The target is orotate phosphoribosyltransferase from Rhizobium meliloti, an enzyme of pyrimidine biosynthesis.

Target sequence: MFSNAFTDKAVMAELVAKMLWEIKAVHFRADEPYRLASGMASPVYIDCRKLVSYPRIRSAVMDFAAATILREAGFEQFDVVAGGETAGIPFAAMLAERLGLPMIYVRKAPKGHGRNAQIEGYMPEGARVLVIEDLTTAGGSMFKFIDAIRAAGGVVEHGIALFYYDIFPEARGNMKSKGVDLHYIATWRNVLAVARELALFDEKTLNEVEAFLNAPLDWSGRNGGVRALAVQ

Its site combines helical residues, including Asp63, Phe64, Ala66, Ala67 and Leu70, with loops carrying Phe6, Phe75, Glu76 and Asp79. The starting design is a 74-residue minibinder.

Starting sequence: MRELSLEEAESIIERFKGFLRLIQKFGNFGGDEESIREAESLYEEAERKLAAGDPDLQGVIKDMQELMKRFFKQ

Folding the sequences together gives this model.
């Protein structure tokens, strides 16, 4: 019954991918690849922060985030919603409002000494915390905030991203081995599928993007970027 | 069996309100209308009893929790 009350995950992913194209948050550029902070060459780029400026699309995406976490993790699984400084804060506020939960946020750096130095708001000892990010590639930035929450006495077993790259096959398994299930709405494959459906690019570009999604480090190395990422 | 404190009851009502708003939105996509009406009735009753300080609130909160369990048992 509950799964029948919410839009199917595949439908939500497709709708969000269409919304991301509509507001020009996503870009394909195979001829002059982007250079990511990691040193990777990439034919794709996303700016999820654009979502904050589009009230109707933002509202739909945040409703889908709430539905996703309720369907996948369940009701009564969380005590607090947390966002990371800075981009995660507005999305944590909007998600907490929808779930009827308190919110905290996590500073990038401590504001002093003590185990709570990175936490803004009130987090009880042992609180079950849901961490939200607008975007994650492999979970690295999310885990910086998770570590700070755990050090302050919080329990983190779930994270949600509005957009998940889903191009590194080990990433979710690695997160799960560290005690975290990753939830998400849309991926690059959803964005690519919409681009093909709507014929937004020629087949050469779409095929280059697909090659990147299938083997990102190999694609990067063939296109002037790194073939390996730094450990940790 | 433990009675809920006022703070605990208020927290459950707030989470149920969030839940209700979501199923009302997604009900336009094929949700169970009878269950949505039941949730609306429970929420309205809980808010009324909370405002009145009515001790029967405890029973309404238990009904809310049971409704949510039924949703998650699919």
């Amino acid at each position: 019954m509950f799964s029948n009350a919410f839009t199917d995950k595949a439908v939500m992913a497709e709708l969000v991918a269409k919304m991301l194209w509509e507001i020009k948050a996503v870009h394909f550029r195979a001829d002059e690849p982007y250079r990511l902070a990691s040193g990777m060459a990439s034919p794709v780029y996303i700016d999820c922060r654009k979502l904050v400026s589009y009230p109707r699309i933002r509202s739909a995406v945040m409703d889908f985030a709430a539905a996703t976490i309720l369907r996948e993790a369940g009701f009564e699984q969380f005590d607090v919603v947390a966002g990371g400084e800075t981009a995660g804060i507005p999305f944590a506020a909007m998600l907490a409002e929808r779930l009827g939960l308190p919110m905290i946020y996590v500073r990038k750096a401590p504001k002093g000494h003590g185990r709570n130095a990175q936490i803004e708001g009130y987090m009880p000892e042992g609180a079950r915390v849901l961490v939200i990010e607008d975007l994650t590639t492999a979970g690295g930035s999310m885990f910086k905030f998770i570590d700070a929450i755990r050090a302050a006495g919080g329990v983190v077993e779930h994270g949600i991203a509005l957009f998940y790259y889903d191009i590194f096959p080990e990433a979710r398994g690695n997160m799960k081995s560290k005690g975290v299930d990753l939830h998400y709405i849309a991926t690059w494959r959803n964005v690519l599928a919409v681009a093909r459906e709507l014929a937004l690019f020629d087949e050469k570009t779409l095929n280059e993007v697909e090659a990147f999604l299938n083997a990102p480090l190999d694609w990067s190395g063939r296109n002037g970027g790194v073939r390996a990422l730094a450990v940790q | 069996m433990r009675e809920l404190s006022l703070e605990e009851a208020e927290s459950i009502i707030e989470r149920f309100k969030g839940f209700l708003r979501l199923i009302q939105k997604f009900g336009n996509f094929g949700g169970d209308e009878e269950s949505i009406r039941e949730a609306e009735s429970l929420y309205e009753e809980a808010e009324r009893k909370l405002a009145a300080g009515d001790p029967d609130l405890q029973g309404v909160i238990k009904d809310m929790q049971e409704l949510m369990k039924r949703f998650f048992k699919q």

All structures and outcomes here are computed, so each verdict on binding is a prediction rather than a measurement. Each round mutates the working design, the best binder so far.

Round 1 makes Gly18→Glu and Lys25→Leu in the binder's first helix. Gly18 grazes target Arg98, and Lys25 forms a salt bridge with target Asp63. This binder is predicted to bind far more weakly than the working design. It has no reliable pose, but losing the bridge and adding an acid near an acidic surface could both contribute.

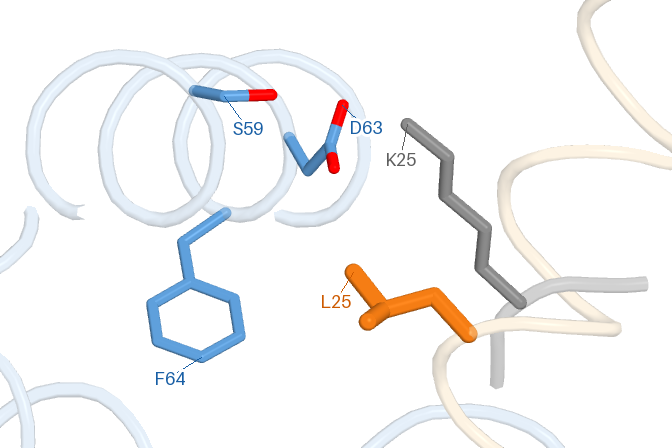
Lys25→Leu beside target Ser59, Asp63 and Phe64, with the old side chain gray, the new one orange and target residues blue. In every panel, a dashed line is a polar contact in that particular model; the text follows the consensus of the predictions, so the two can differ.

Round 2 combines Arg21→Asn, Gly30→Ala and Gln65→Arg. Gly30 brushes target Asn4, while the other two make no lasting contact. According to the model, binding is about unchanged, so the working design stays. Arg65 gains a salt bridge to target Glu76 while binder Arg15 loses its own, perhaps an even trade.

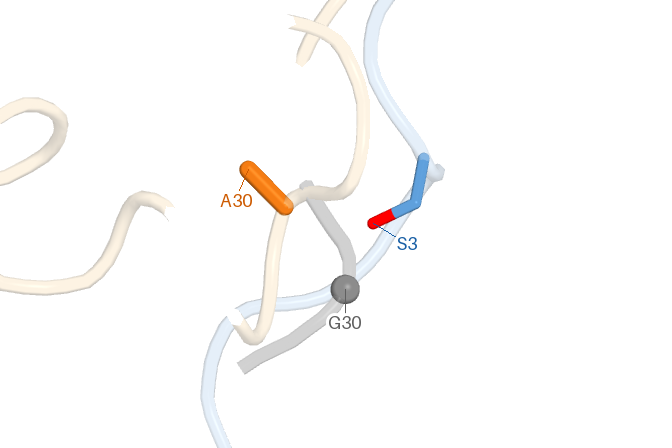
Gly30→Ala near target Ser3.

Round 3 introduces Arg15→Tyr, Gly18→Glu and Gln74→Met. Arg15 lies against target Phe75 and Leu101 and pairs with Glu76, Gly18 borders target Arg98, and Gln74 touches target Met1. The predicted effect on binding is a large reduction. No dependable pose emerges, though the mutations again remove a positive charge and add a negative one, which probably suits this site poorly.

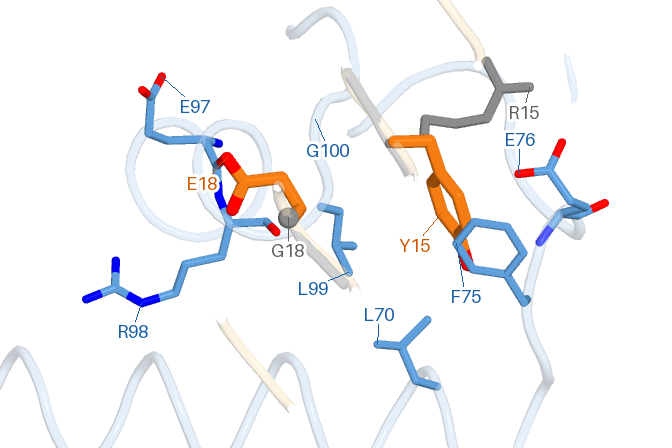
Arg15→Tyr and Gly18→Glu, laid onto the earlier design's pose, near target Phe75, Glu76 and Arg98.

Round 4 tries Asp32→Ile in a loop and Phe71→Trp in the third helix. Asp32 just reaches target Met1, and Phe71 rests on target Phe2 and Ala5. The variant is predicted to perform worse than the working design. Neither new residue holds a contact and the binder shifts, suggesting that the larger ring may not fit where phenylalanine does.

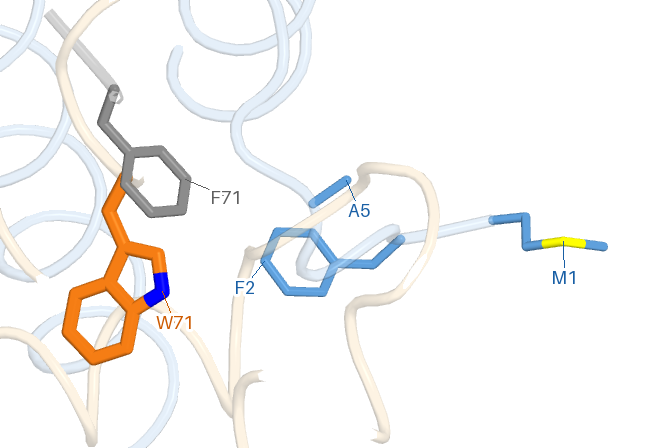
Phe71→Trp with target Met1, Phe2 and Ala5.

Round 5 makes Phe19→Val, Phe29→Ile and Phe71→Arg. In the first helix, Phe19 skims target Phe75 and Arg98, and Phe29 skims target Thr7; Phe71 sits on target Phe2 and Ala5. This binder is expected to bind more weakly. Arg71 makes a backbone hydrogen bond with target Ala5, but binder Phe72 leaves target Leu70 and Phe75. That loss may outweigh the new packing by Val19 and Ile29.

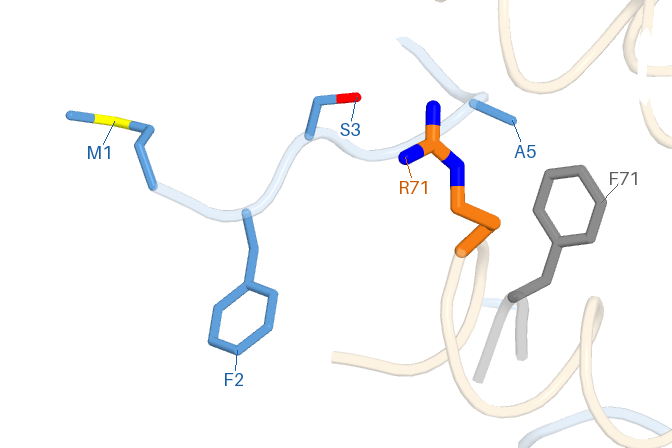
Phe71→Arg with target Phe2, Ser3 and Ala5.

Round 6 tests Gly30→Ala, Met68→Ala and Phe72→Leu. Gly30 borders target Asn4; on the third helix, Met68 and Phe72 share target Phe75, and Phe72 also meets target Leu70. According to the model, these mutations increase binding, and all three enter the working design.

Ala30 makes no lasting contact, Ala68 still touches target Phe75, and Leu72 spans target Phe6, Leu70, Gly74 and Phe75. Binder Phe16 and Phe19 also settle against Phe75. Smaller side chains plausibly let both helices close around this target ring, although no mutation is tested alone.

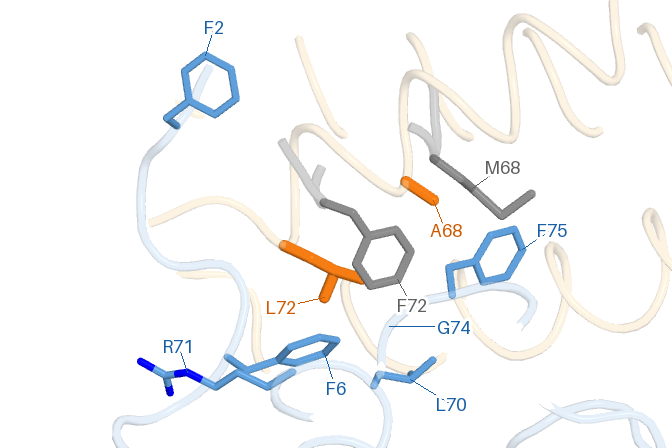
Phe72→Leu and Met68→Ala with target Phe6, Leu70, Gly74 and Phe75.

Round 7 pairs Gln65→Arg with Leu67→Phe in the third helix. Gln65 grazes target Phe75 and Glu76, while Leu67 has no stable partner on the target. The predicted effect is an improvement, and both are carried forward.

Arg65 takes over the salt bridge to target Glu76, and binder Arg15 now hydrogen-bonds to the backbone of target Phe78. Phe67 stays off the interface. Giving each arginine its own partner may help, but a similar rearrangement brings no gain in round 2, so Phe67 or the other differences between the variants may matter.

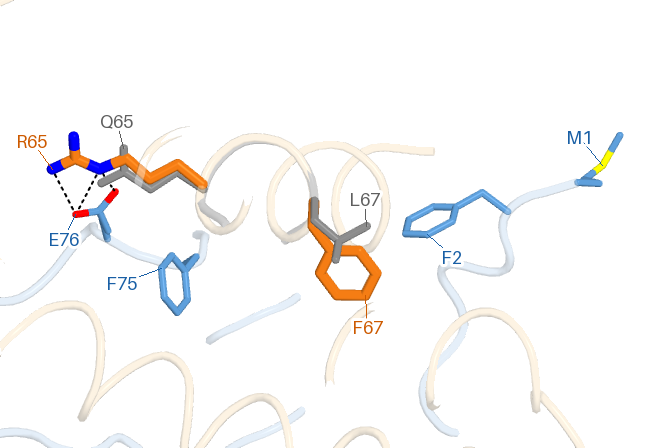
Gln65→Arg and Leu67→Phe with target Phe75 and Glu76.

Round 8 makes Glu14→Ala, Arg15→Lys and Lys73→Gln. Glu14 touches target Gly100, Arg15 engages target Phe78 and Asp79, and Lys73 brushes target Asn4. The variant is predicted to perform on par with the working design and is set aside. Ala14 and Gln73 make little or no contact. Lys15 lacks the Asp79 salt bridge but keeps the backbone hydrogen bond, so another long, positive side chain seems to serve.

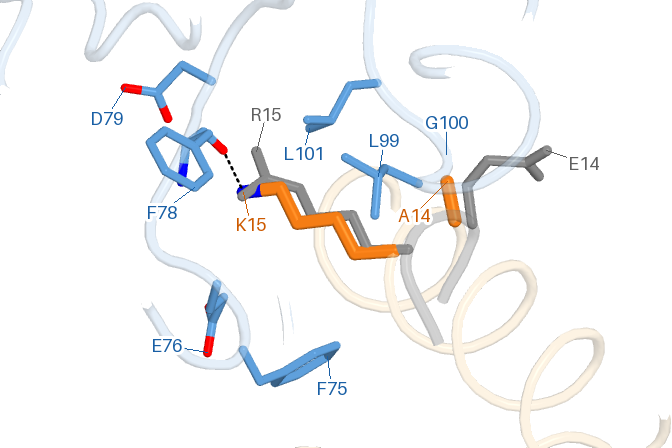
Arg15→Lys and Glu14→Ala with target Phe78, Asp79 and Gly100.

Round 9 introduces Gly18→Glu, Phe71→Gln and Leu72→Trp. Gly18 borders target Arg98, Phe71 now rests on target Asn4 and Phe6, and Leu72 reaches from target Phe6 to Phe75. This binder is predicted to bind far more weakly. Glu18 touches target Gly100, Gln71 hydrogen-bonds to target Ser3, and Trp72 lies on target Ala73 and Gly74. Lost hydrophobic packing is a likely cause, though all three variants with Glu18 fare badly.

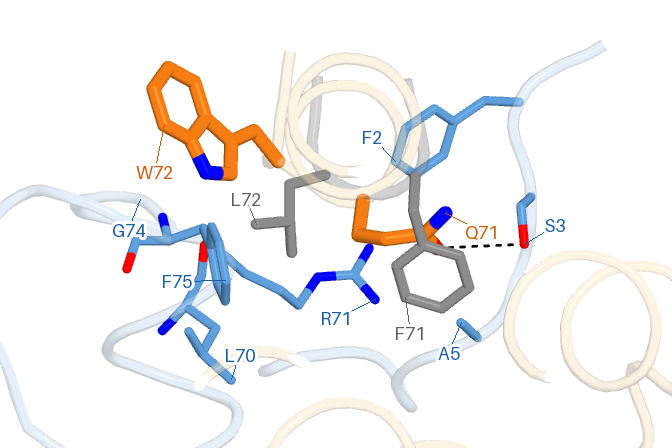
Leu72→Trp and Phe71→Gln with target Ser3, Leu70, Gly74 and Phe75.

Round 10 combines Phe26→Ile with Leu72→Trp. Phe26, on the first helix, contacts target Phe6, Thr7, Met12, Asp63, Phe64 and Ala67; Leu72 sits among target Phe6, Leu70 and Phe75. According to the model, the pair decreases binding. Ile26 retains only target Phe6 and Thr7, while Trp72 finds new neighbors but misses both target rings. Isoleucine seems too small for its pocket, and tryptophan too large for its own.

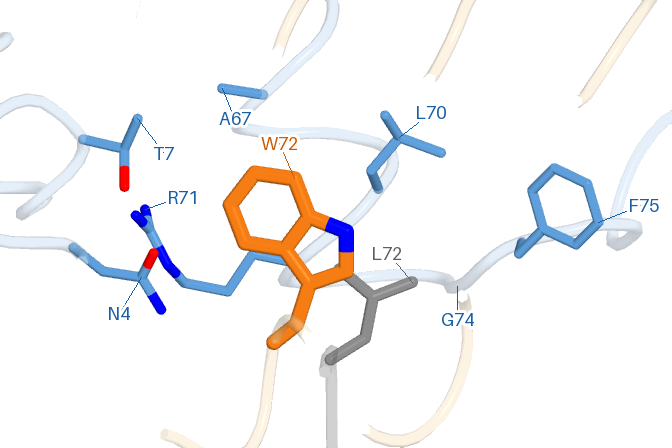
Leu72→Trp with target Thr7, Ala67, Leu70 and Arg71.

Round 11 tries Phe16→Trp and Gln74→Ser. Phe16 leans on target Phe75, and the terminal Gln74 grazes target Asn4. The predicted effect is neutral, and neither is kept. Trp16 preserves the Phe75 contact and Ser74 remains peripheral, suggesting some freedom at both positions.

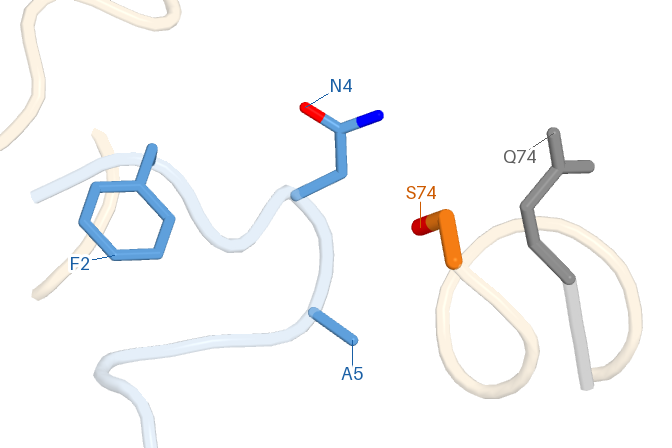
Gln74→Ser near target Phe2, Asn4 and Ala5.

Round 12 makes Phe16→Leu, Leu22→Tyr and Ala68→Gly. Phe16 and Ala68 touch target Phe75, while Leu22, on the first helix, nestles against target Phe6, Asp63 and Ala66. The variant is predicted to perform far worse. The binder shifts, Tyr22 trades target Asp63 and Ala66 for Ala67 and Leu70, and binder Arg15 loses its backbone hydrogen bond. Leu16 keeps its contact, but Gly68 hardly reaches. Tyrosine may crowd the interface, and glycine may loosen the helix.

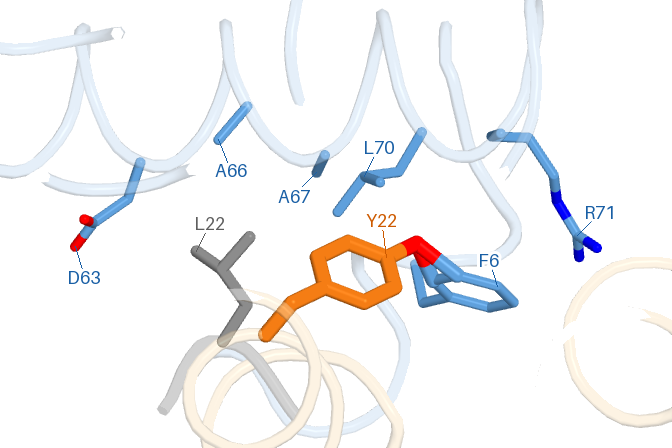
Leu22→Tyr with target Phe6, Asp63, Ala66, Ala67 and Leu70.

Round 13 tests Leu22→Phe and Phe67→His. Leu22 meets target Phe6, Asp63 and Ala66, whereas Phe67 makes no lasting contact. This binder is expected to bind far more weakly. Phe22 adds target Ala67 and Leu70, but binder Phe19 loses target Phe6, and binder Phe26 loses target Thr7 and Met12. The ring may gain contacts at its neighbors' expense. His67 stays off the target, so contacts cannot explain any part it plays.

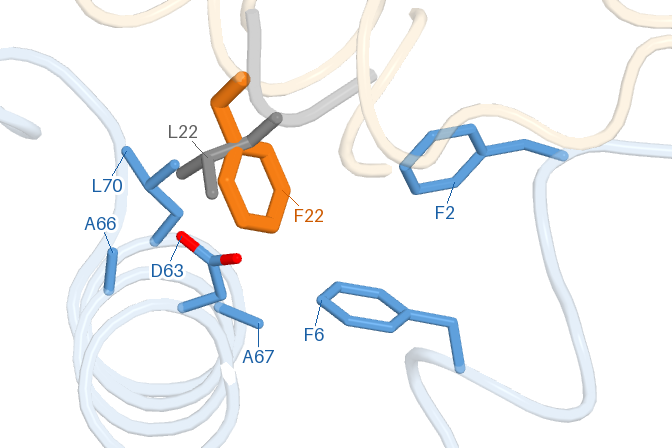
Leu22→Phe with target Phe6, Ala66, Ala67 and Leu70.

Round 14 introduces Phe19→Lys, Phe26→Leu and Leu72→Tyr. Phe19 and Leu72 both touch target Phe6, Leu70 and Phe75, and Phe26 fills the pocket by target Met12 and Phe64. According to the model, binding decreases. The pose moves, Leu26 covers less of the pocket, and Tyr72 keeps only target Phe75. Lys19 forms a salt bridge with target Glu76, apparently too little to repay the lost packing.

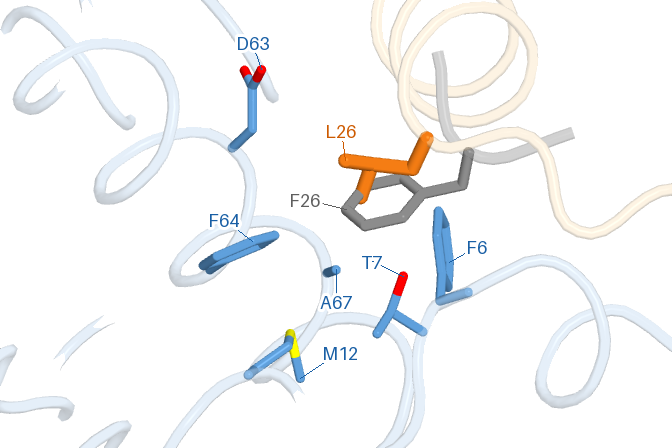
Phe26→Leu with target Phe6, Met12, Asp63 and Phe64.

Round 15 makes Arg15→Ile, Ile23→Ser and Arg65→His. The arginines pair with target Asp79 and Glu76 respectively, and Ile23 skims target Phe6. The predicted effect is a large reduction in binding. With no trustworthy pose, the new contacts are unknown, but removing both positive partners of the acidic loop is a plausible cause.

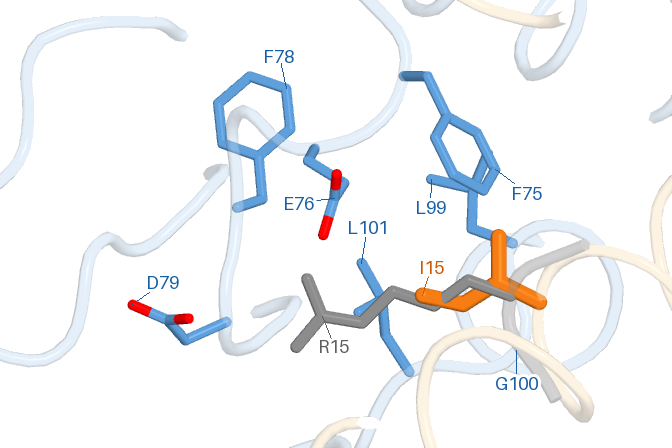
Arg15→Ile, laid onto the earlier design's pose, near target Glu76, Phe78 and Asp79.

The best design overall comes from round 7 and carries Gly30→Ala, Gln65→Arg, Leu67→Phe, Met68→Ala and Phe72→Leu. It is predicted to bind far better than the starting design, with a confidently modelled interface.

Final sequence: MRELSLEEAESIIERFKGFLRLIQKFGNFAGDEESIREAESLYEEAERKLAAGDPDLQGVIKDMREFAKRFLKQ

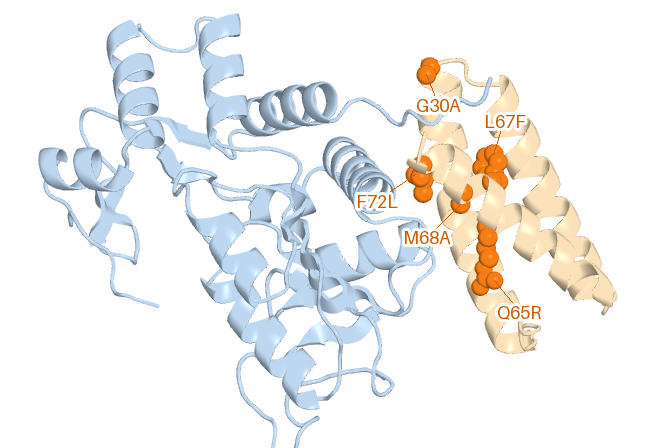
The whole final complex, with the target pale blue, the binder pale orange and side chains that differ from the start as orange spheres.

Against this target, the predictions favor a closely fitted hydrophobic core bordered by positive charges. Binder Phe26 fills the pocket by target Phe64, where smaller side chains reach less, while leucine suits binder positions 22 and 72. Binder Phe16, Phe19, Leu72 and the small Ala68 surround target Phe75, and binder Phe71 covers target Phe6. Around them, binder Arg15 (or lysine), Lys25 and Arg65 face the acidic patches at target Asp79, Asp63 and Glu76.

The predictions disfavor aromatic rings at binder positions 22 and 72, glutamate at 18, replacing Phe26 or Phe71, and stripping away those positive charges. Because every round changes several residues, these preferences are inferred from patterns across the variants.